# Reshaping an antibody against a bacterial YdhG-like protein

The starting design was an antibody Fv directed at a bacterial YdhG-like domain-containing protein. None of these binders was made or tested, and every structure and outcome here is a computed prediction.

Target: MAAEKTIDAYILGLGDWRGEIVAALRHLIREAAPETRESIKWAQPVFESHGPFAYIKAFPRQVNFGFWRGADLDDPEGLLIGDGDRMRHVTITAPDQMRPDVFTAWVRQAVALNAAKGDPTRNR

Starting design: VH: EVQLVESGAEVKKPGSSVKVSCKASGGSFDFKAVSWVRQAPGQGLEWMGGIYPIYGLANYAQKFQGRVTITADRSTSTVYMELSGLRSEDTAVYYCARRGIRKGVDAWALWGRGTLVTVSS VL: QSVLTQPPSASGTPGQRVTISCSGSSSNIGDYYVYWYQQLPGTAPKLLIYRDDQRPSGVPDRFSGSKSGTSASLAISGLRSEDEADYYCATYDSSLIRNVFGGGTKLTVL

The predicted pose of the binder on its target:
């Protein structure tokens, strides 16, 4: 409980390849969007710029990298999945499934969308 | 091909400290967690702790909390494990281990050769 | 003691099939991938099986892993004298929030 109040603690709580993926995604987000606020919400890393734009969630056999405005992101390869109105995620089931250039572009787009449209939890 | 090169064997007196090094000889270092595992003579493998070098994030098994410190030097791709307050039961081979670079393999495929630490009066 | 239970020893004769069990719980084997390590005398552990049943290149196909519920098994077919070693299962444990090893099984080839 208290050990997961920070993303540092969340990474430490994943004593395997999933922790490496979460650390790499956090680094990627910080590089792509340096003014991002990060926190633990809903028991997972959440990244905010004019409201939430991305999250990371580790499961026993995968790591999901998700976006509140995922339906609006440029995804010509069809990597983003989900059946809701806006939220989408990509599923990483092995360390070699990281796509740094693609993910960086999505982070930049997601931050720009929130800046232009406002907090996705309050807007459509 | 990546190798983990550990520092040499050490003989220590009770109450002293030991610092064992583990240098990665190539490949990515920053995002590869390094674990320390020890093995006392005739005993099994015992996880001591590990570190994510990019952030200096270290975690320790409860048994060693307060006695072990794991650090990383990203400029030399080296991880260190320091164990203080040594006792005779700390006599063991100390291994570093991490995930290799081979696609699809998510386990500790890369191990150092081990560092024997002997604690004797 | 480890939260992963292995028999302390196992034995067989050349050509036989031997199995080594690893018993855990829903907080480890039940939810997470199991890994097996071989440790030859005087050497560092070597990854033998990952993700329950996968072999890295260079590991002969006479080594196989399996999992059912909260138990895992390593099978060695066509047993050879060079298989005489200690064998460890390993997995993540969500209650301990770390990787754990089984106690190890010493395999003797008679």
């Amino acid at each position: 409980m208290a050990a997961e109040k920070t993303i540092d603690a969340y990474i430490l709580g994943l004593g395997d390849w999933r922790g490496e993926i979460v650390a790499a995604l956090r680094h990627l987000i910080r590089e792509a969007a340096p003014e991002t606020r990060e926190s633990i919400k809903w028991a997972q890393p959440v990244f905010e710029s004019h409201g939430p734009f991305a999250y990371i969630k580790a499961f026993p056999r995968q790591v999901n990298f998700g976006f509140w405005r995922g339906a609006d992101l440029d995804d010509p390869e069809g990597l983003l999945i989900g059946d809701g109105d806006r939220m989408r995620h990509v599923t990483i089931t092995a360390p070699d499934q990281m796509r740094p250039d693609v993910f960086t572009a999505w982070v930049r787009q997601a931050v720009a969308l929130n800046a232009a449209k406002g907090d996705p939890t309050r807007n459509r | 091909e990546v190798q983990l090169v550990e520092s040499g064997a050490e003989v220590k007196k009770p109450g002293s400290s030991v610092k064992v090094s583990c240098k990665a000889s190539g490949g990515s270092f920053d995002f590869k967690a390094v674990s320390w595992v020890r093995q006392a003579p005739g005993q099994g493998l015992e996880w001591m702790g590990g570190i994510y070098p990019i952030y200096g994030l270290a975690n320790y098994a409860q048994k060693f909390q307060g006695r072990v410190t794991i650090t990383a030097d990203r400029s030399t791709s080296t991880v260190y494990m320091e164990l203080s307050g040594l006792r005779s039961e700390d006599t063991a081979v100390y291994y570093c281990a991490r995930r290799g670079i081979r696609k699809g393999v998510d386990a500790w495929a890369l191990w150092g050769r081990g560092t024997l630490v002997t604690v004797s009066s | 003691q480890s939260v992963l239970t292995q028999p302390p020893s196992a034995s067989g004769t050349p050509g036989q099939r031997v199995t080594i069990s690893c018993s855990g719980s829903s907080s480890n084997i039940g939810d997470y991938y199991v890994y097996w390590y071989q440790q030859l005398p005087g050497t560092a552990p070597k990854l033998l099986i990952y993700r329950d049943d996968q072999r890295p290149s260079g590991v002969p196909d006479r080594f196989s892993g399996s999992k059912s519920g909260t138990s895992a098994s390593l099978a060695i077919s066509g047993l050879r004298s060079e298989d005489e070693a200690d064998y460890y299962c390993a997995t993540y444990d969500s209650s301990l929030i770390r990787n754990v090893f089984g106690g190890g099984t010493k395999l003797t080839v008679l």

Binder residues are labelled HC (heavy chain) or LC (light chain) and numbered sequentially along each chain. Residues without a label belong to the target.

The heavy chain lay across a mostly helical surface. HC L57 sat against D8, I11 and L12, HC Y55 against A23 and R26, and HC F31 against A24 and H27, while HC R99 formed a salt bridge with E20. The light chain covered the neighbouring loops around G15, R61 and T93.

## Trial 1: LC Y33→N and LC R51→K

These replacements appeared to leave predicted affinity far below that of the starting design. LC Y33 had rested against R61, and LC R51 had hydrogen-bonded to the T93 backbone. The variant had no reliable pose, so the cause was uncertain, but asparagine lacks the ring and lysine keeps the charge without arginine's broad hydrogen-bonding head.

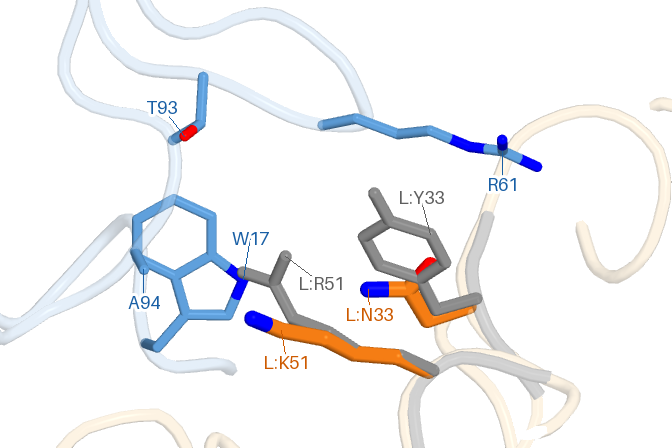
LC Y33→N and LC R51→K laid onto the earlier pose near W17, R61 and T93, with old side chains gray, new ones orange and target residues blue. Only one of the repeated predictions is pictured each time, with dashes for its possible hydrogen bonds; the text goes by what most predictions agree on, which may be fewer bonds.

## Trial 2: LC Y32→P

Predicted affinity increased with this replacement, and the variant became the current lead. The tyrosine had leaned on P60, whereas proline only grazed D16 and R61. Elsewhere, HC Y55 reached I11 and LC Y92 gained a hydrogen bond to the G15 backbone. The benefit may have come from a resettled interface more than from proline's own contacts.

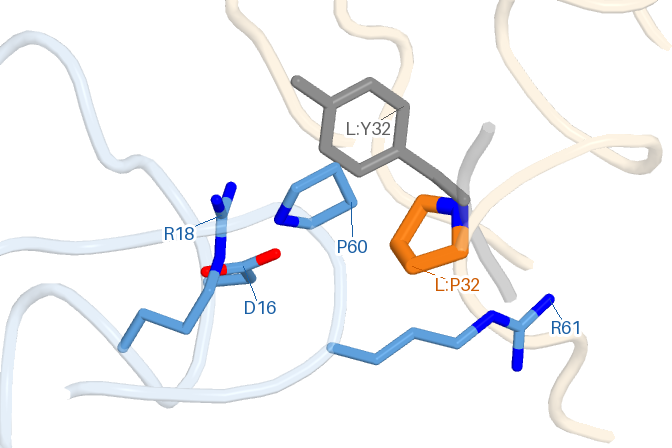
LC Y32→P beside D16, P60 and R61.

## Trial 3: HC L57→I and LC Y92→E

With both replacements, the binder's affinity was predicted to fall sharply, and no dependable pose emerged. HC L57 had fitted against D8, I11 and L12, where isoleucine's earlier branching might sit poorly. LC Y92 had hydrogen-bonded to the G13 and G15 backbones and lain against D16, which could repel a glutamate. Either change might have been responsible.

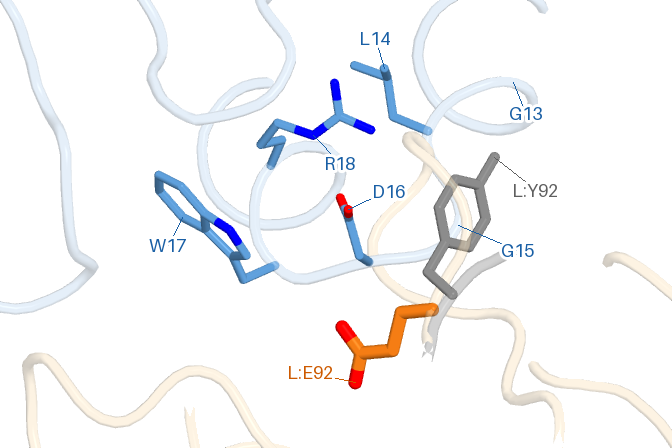
LC Y92→E laid onto the earlier pose, along G13 to R18.

## Trial 4: LC Y92→W and LC I97→N

The computed effect on binding was an improvement, and both replacements joined the current lead. Tryptophan gave up the tyrosine's hydrogen bonds but spread over G13, L14 and G15, plausibly because glycines expose flat backbone to a broad ring. LC N97 only brushed G13, where isoleucine had packed. The pair came out ahead even though HC Y52 and HC Y55 lost hydrogen bonds to the target backbone.

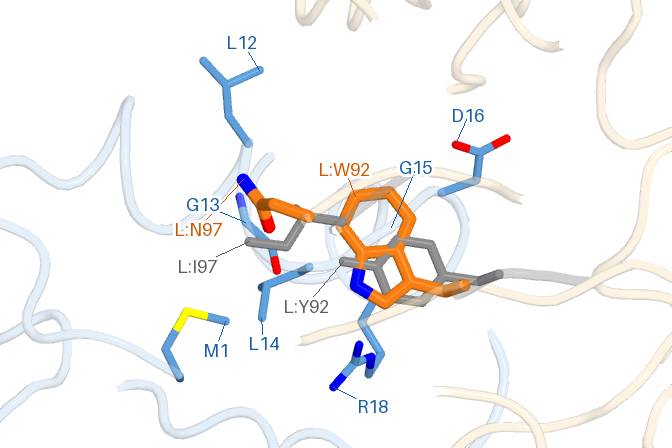
LC Y92→W and LC I97→N near G13, L14 and G15.

## Trial 5: HC K32→Y, HC K103→G and HC A107→G

This set seemed to leave predicted affinity higher, and all three were carried forward. HC Y32 skimmed E20 as the lysine had, HC G103 gave up most of the contact with D96, and HC position 107 stayed clear of the target. However, HC R99 now nestled against E20 and LC R51 against A94. The glycines may have let the third heavy-chain loop settle, though no replacement was tested alone.

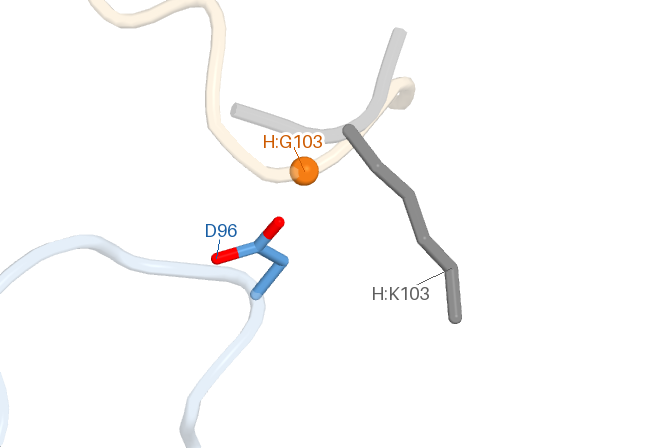
HC K103→G next to D96.

## Trial 6: HC F31→Y, HC G103→L and HC G104→P

Relative to the current lead, modelled affinity decreased. HC Y31 kept the contacts with A24 and H27, and HC L103 added packing against P95 and D96. HC P104 lost the glycine's light touch on A94, P95 and D96, and HC Y55 slipped off A23. Replacing adjacent glycines may have restricted the loop more than the added packing was worth.

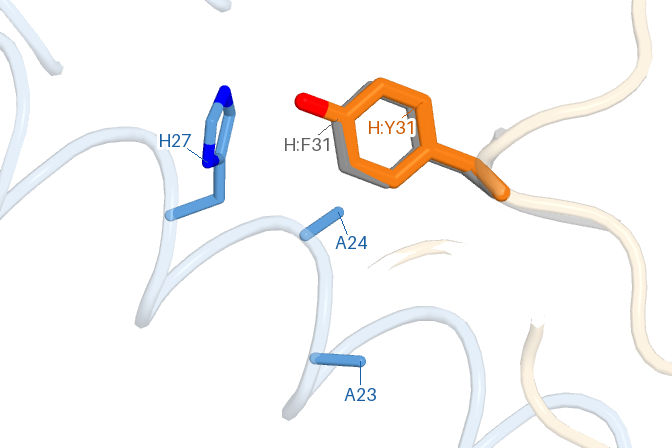
HC F31→Y facing A23, A24 and H27.

## Trial 7: HC F31→K and HC A58→T

Carrying this pair, the binder was expected to lose a great deal of affinity. Lysine left A24 and H27 and only flicked past E20, while HC T58 stayed as marginal to L12 as alanine had been. Contacts with P95 and A94 also disappeared. The likelier culprit was lysine, a charged, flexible substitute for a ring on a largely nonpolar patch.

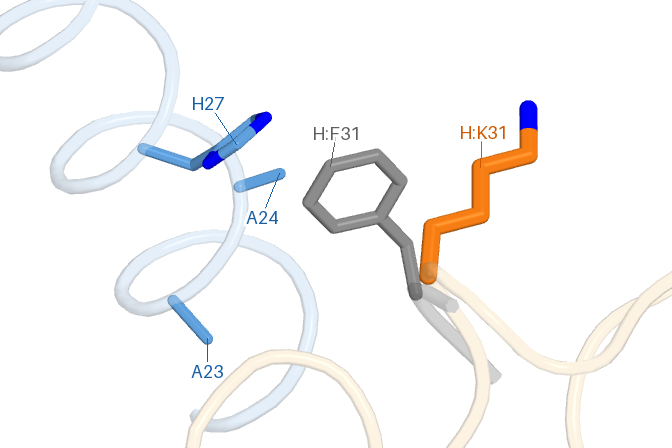
HC F31→K near A23, A24 and H27.

## Trial 8: HC L57→A, HC G103→V and HC G104→D

The predicted effect on binding was a large reduction, with no trustworthy pose to inspect. Alanine was probably too short to cover D8, I11 and L12 as leucine had. Both glycines had lain near D96, where valine could stiffen the loop and aspartate would bring like charges together.

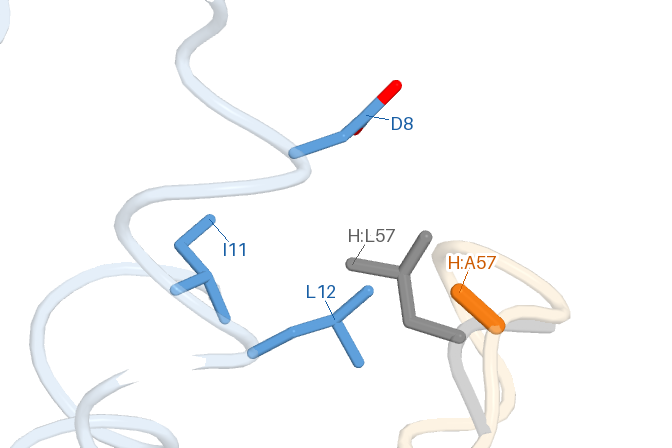
HC L57→A laid out beside D8, I11 and L12.

## Trial 9: HC F31→V and HC G103→L

These replacements appeared to leave computed affinity much lower. Valine reached A24 but not H27, HC L103 lay against D96, and HC R99 lost its packing on E20. Trial 6 had the same leucine and a milder loss, which hinted that an aromatic ring at HC position 31 mattered, although HC position 104 also differed.

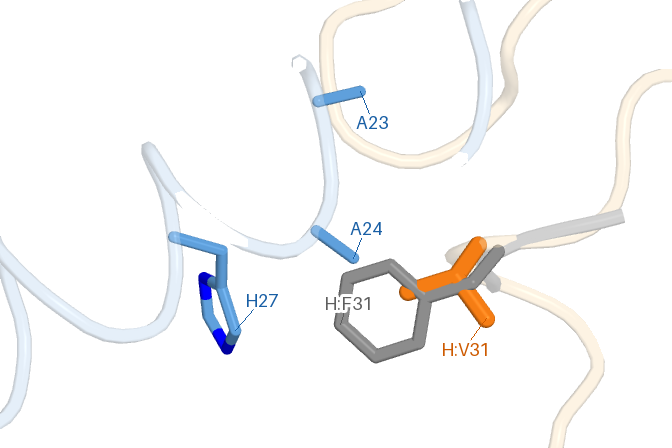
HC F31→V opposite A24 and H27.

## Trial 10: LC S94→D

Predicted affinity was roughly maintained, and the current lead stayed unchanged. Serine had made no lasting contact, and aspartate only approached M1 and R18, apparently too loosely for its charge to help. A backbone hydrogen bond to R61 passed from LC P32 to LC D31.

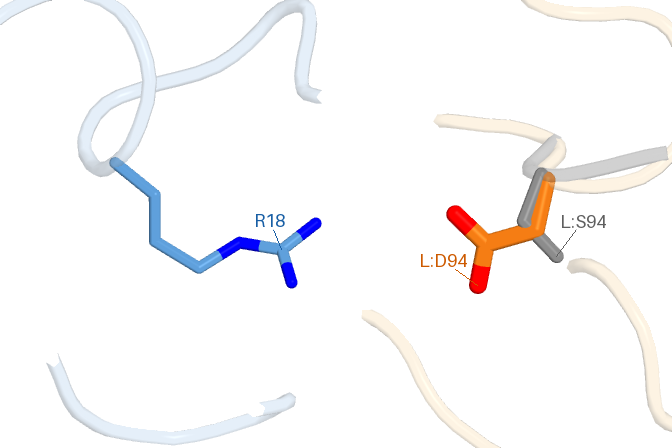
LC S94→D near R18.

## Trial 11: LC P32→E and LC N97→F

With these replacements, affinity was expected to drop steeply. LC E32 lost the proline's contact with P60 and its backbone hydrogen bond to R61, and the salt bridge from LC D52 to R61 broke. LC F97 lay against K5, T6, A9, Y10 and I40, away from the asparagine's place by L12 and G13. The binder had evidently shifted, and the new hydrophobic contacts did not compensate.

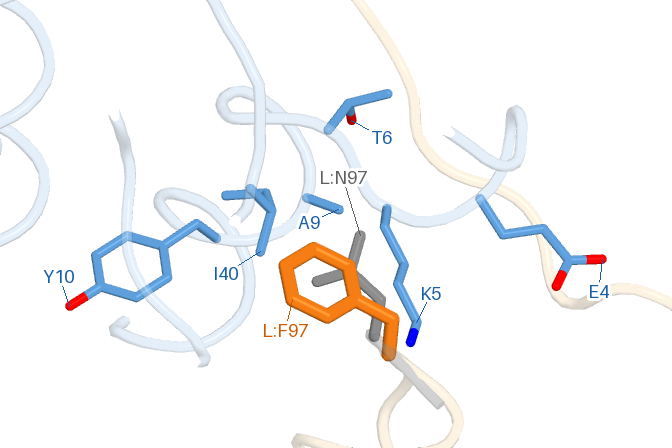
LC N97→F near K5, T6, A9, Y10 and I40, with the old binder laid onto the new pose.

## Trial 12: HC Y55→F, LC P32→Y and LC S94→D

Judged against the current lead, the modelled effect was an improvement, and all three were kept. HC F55 lost a hydrogen bond to the H27 backbone but lay along A23, R26, H27 and R30, whose long arginine stems can cradle a ring. The restored LC Y32 met R18 and P60, while LC D94 only grazed G13. D16 gained contacts with HC A33 and HC W108, including a hydrogen bond from the latter.

LC S94→D had been neutral alone, which pointed toward the aromatic replacements without separating them. Since trial 2 had favored proline, the preference at LC position 32 may depend on its surroundings.

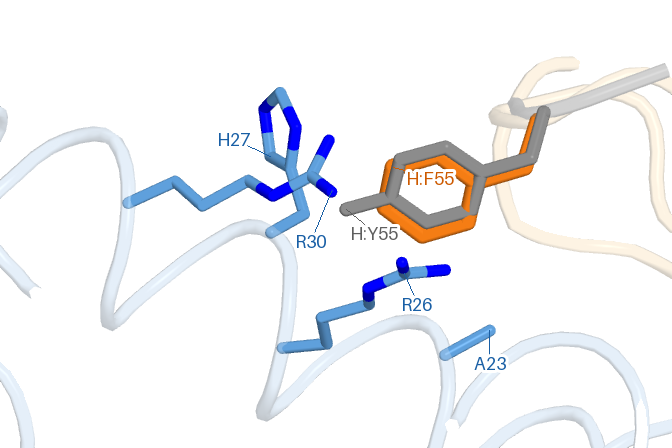
HC Y55→F alongside A23, R26, H27 and R30.

## Trial 13: HC N59→W, HC G103→K and LC D52→Y

This combination seemed to leave predicted affinity far lower, and its pose was unresolved. Tryptophan added bulk where HC N59 had just reached L12, and tyrosine removed the charge that paired LC D52 with R61. HC G103 had shared a backbone hydrogen bond with D96, but the starting design had accommodated lysine there, so that replacement was unlikely to be the whole explanation.

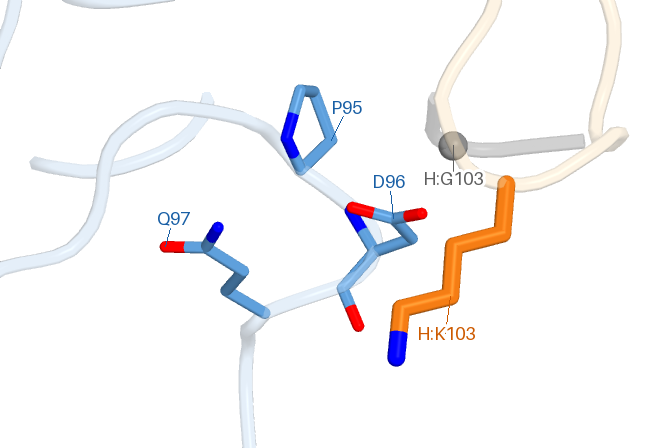
HC G103→K laid onto the earlier pose near P95, D96 and Q97.

## Trial 14: HC S35→G

Computed affinity decreased greatly, although the serine had made only a faint contact with D16 and glycine made none. HC A33 left D16, HC Y52 lost its hydrogen bond to the G15 backbone, and HC R99 moved from P95 toward D16 and W17. The serine may have supported the surrounding loops, since its own contact could hardly explain the loss.

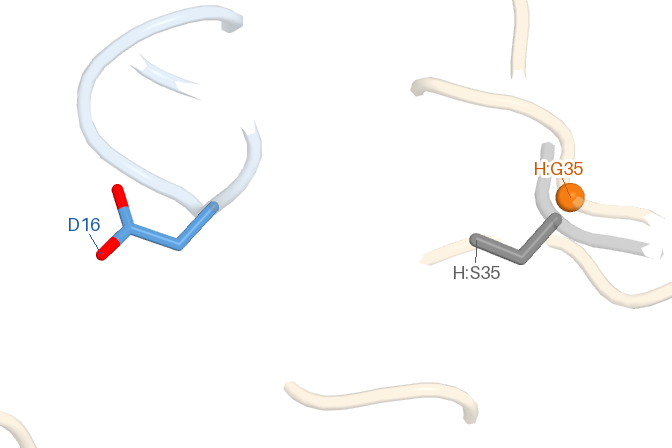
HC S35→G near D16.

## Trial 15: HC F31→T, LC R51→F and LC D52→N

With this set, the binder's affinity was predicted to fall substantially. HC T31 still reached A24 and H27. LC F51 exchanged the hydrogen bond to the T93 backbone for contact with W17 and A94, and neutral LC N52 lost the salt bridge with R61. HC D106 also came close to E20, a like charge. Added nonpolar contact apparently could not offset the polar losses.

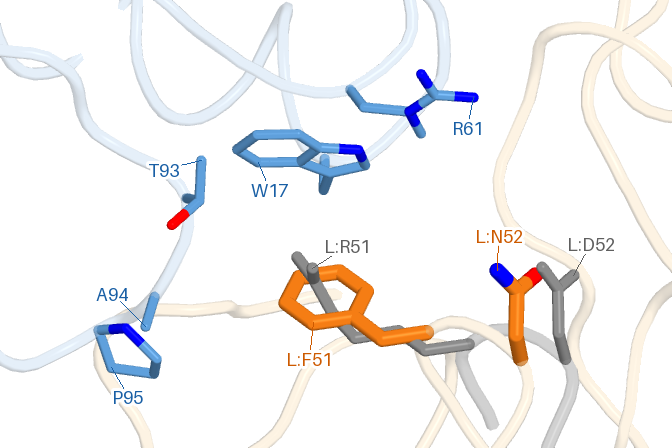
LC R51→F and LC D52→N near W17, R61, T93 and A94.

## The best design

The design from trial 12 finished best, with a confidently modelled interface and predicted binding far better than at the start. It carried HC K32→Y, HC Y55→F, HC K103→G, HC A107→G, LC Y92→W, LC S94→D and LC I97→N, with LC position 32 back at its original tyrosine.

Final design: VH: EVQLVESGAEVKKPGSSVKVSCKASGGSFDFYAVSWVRQAPGQGLEWMGGIYPIFGLANYAQKFQGRVTITADRSTSTVYMELSGLRSEDTAVYYCARRGIRGGVDGWALWGRGTLVTVSS VL: QSVLTQPPSASGTPGQRVTISCSGSSSNIGDYYVYWYQQLPGTAPKLLIYRDDQRPSGVPDRFSGSKSGTSASLAISGLRSEDEADYYCATWDDSLNRNVFGGGTKLTVL

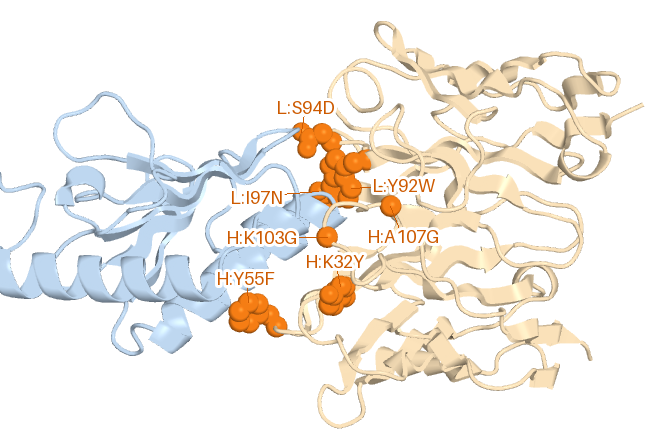
The whole final complex, with the target pale blue, the binder pale orange and side chains that differ from the start as orange spheres.

## What this target wants

The predictions favored aromatic and nonpolar cover along the helical face: HC F31 on A24 and H27, HC F55 from A23 to R30, and HC Y52 and HC L57 around I11 and L12. LC W92 suited the glycine-rich stretch from G13 to G15, while LC Y32 and LC Y33 covered P60 and R61.

They also favored keeping the polar partners: HC R99 for E20, LC D52 for R61, LC R51 for the T93 backbone, and HC W108 and LC N99 for D16. Glycines at HC positions 103 and 104 let the backbone itself hydrogen-bond to D96.

The clearest change to avoid was removing the side chain of HC S35. The other warnings came from combined replacements and were less certain. The predictions disfavored losing the ring at HC position 31, altering HC L57, bulking up the glycine pair, placing acids near D16 or D96, and giving up the polar contacts with R61 and T93.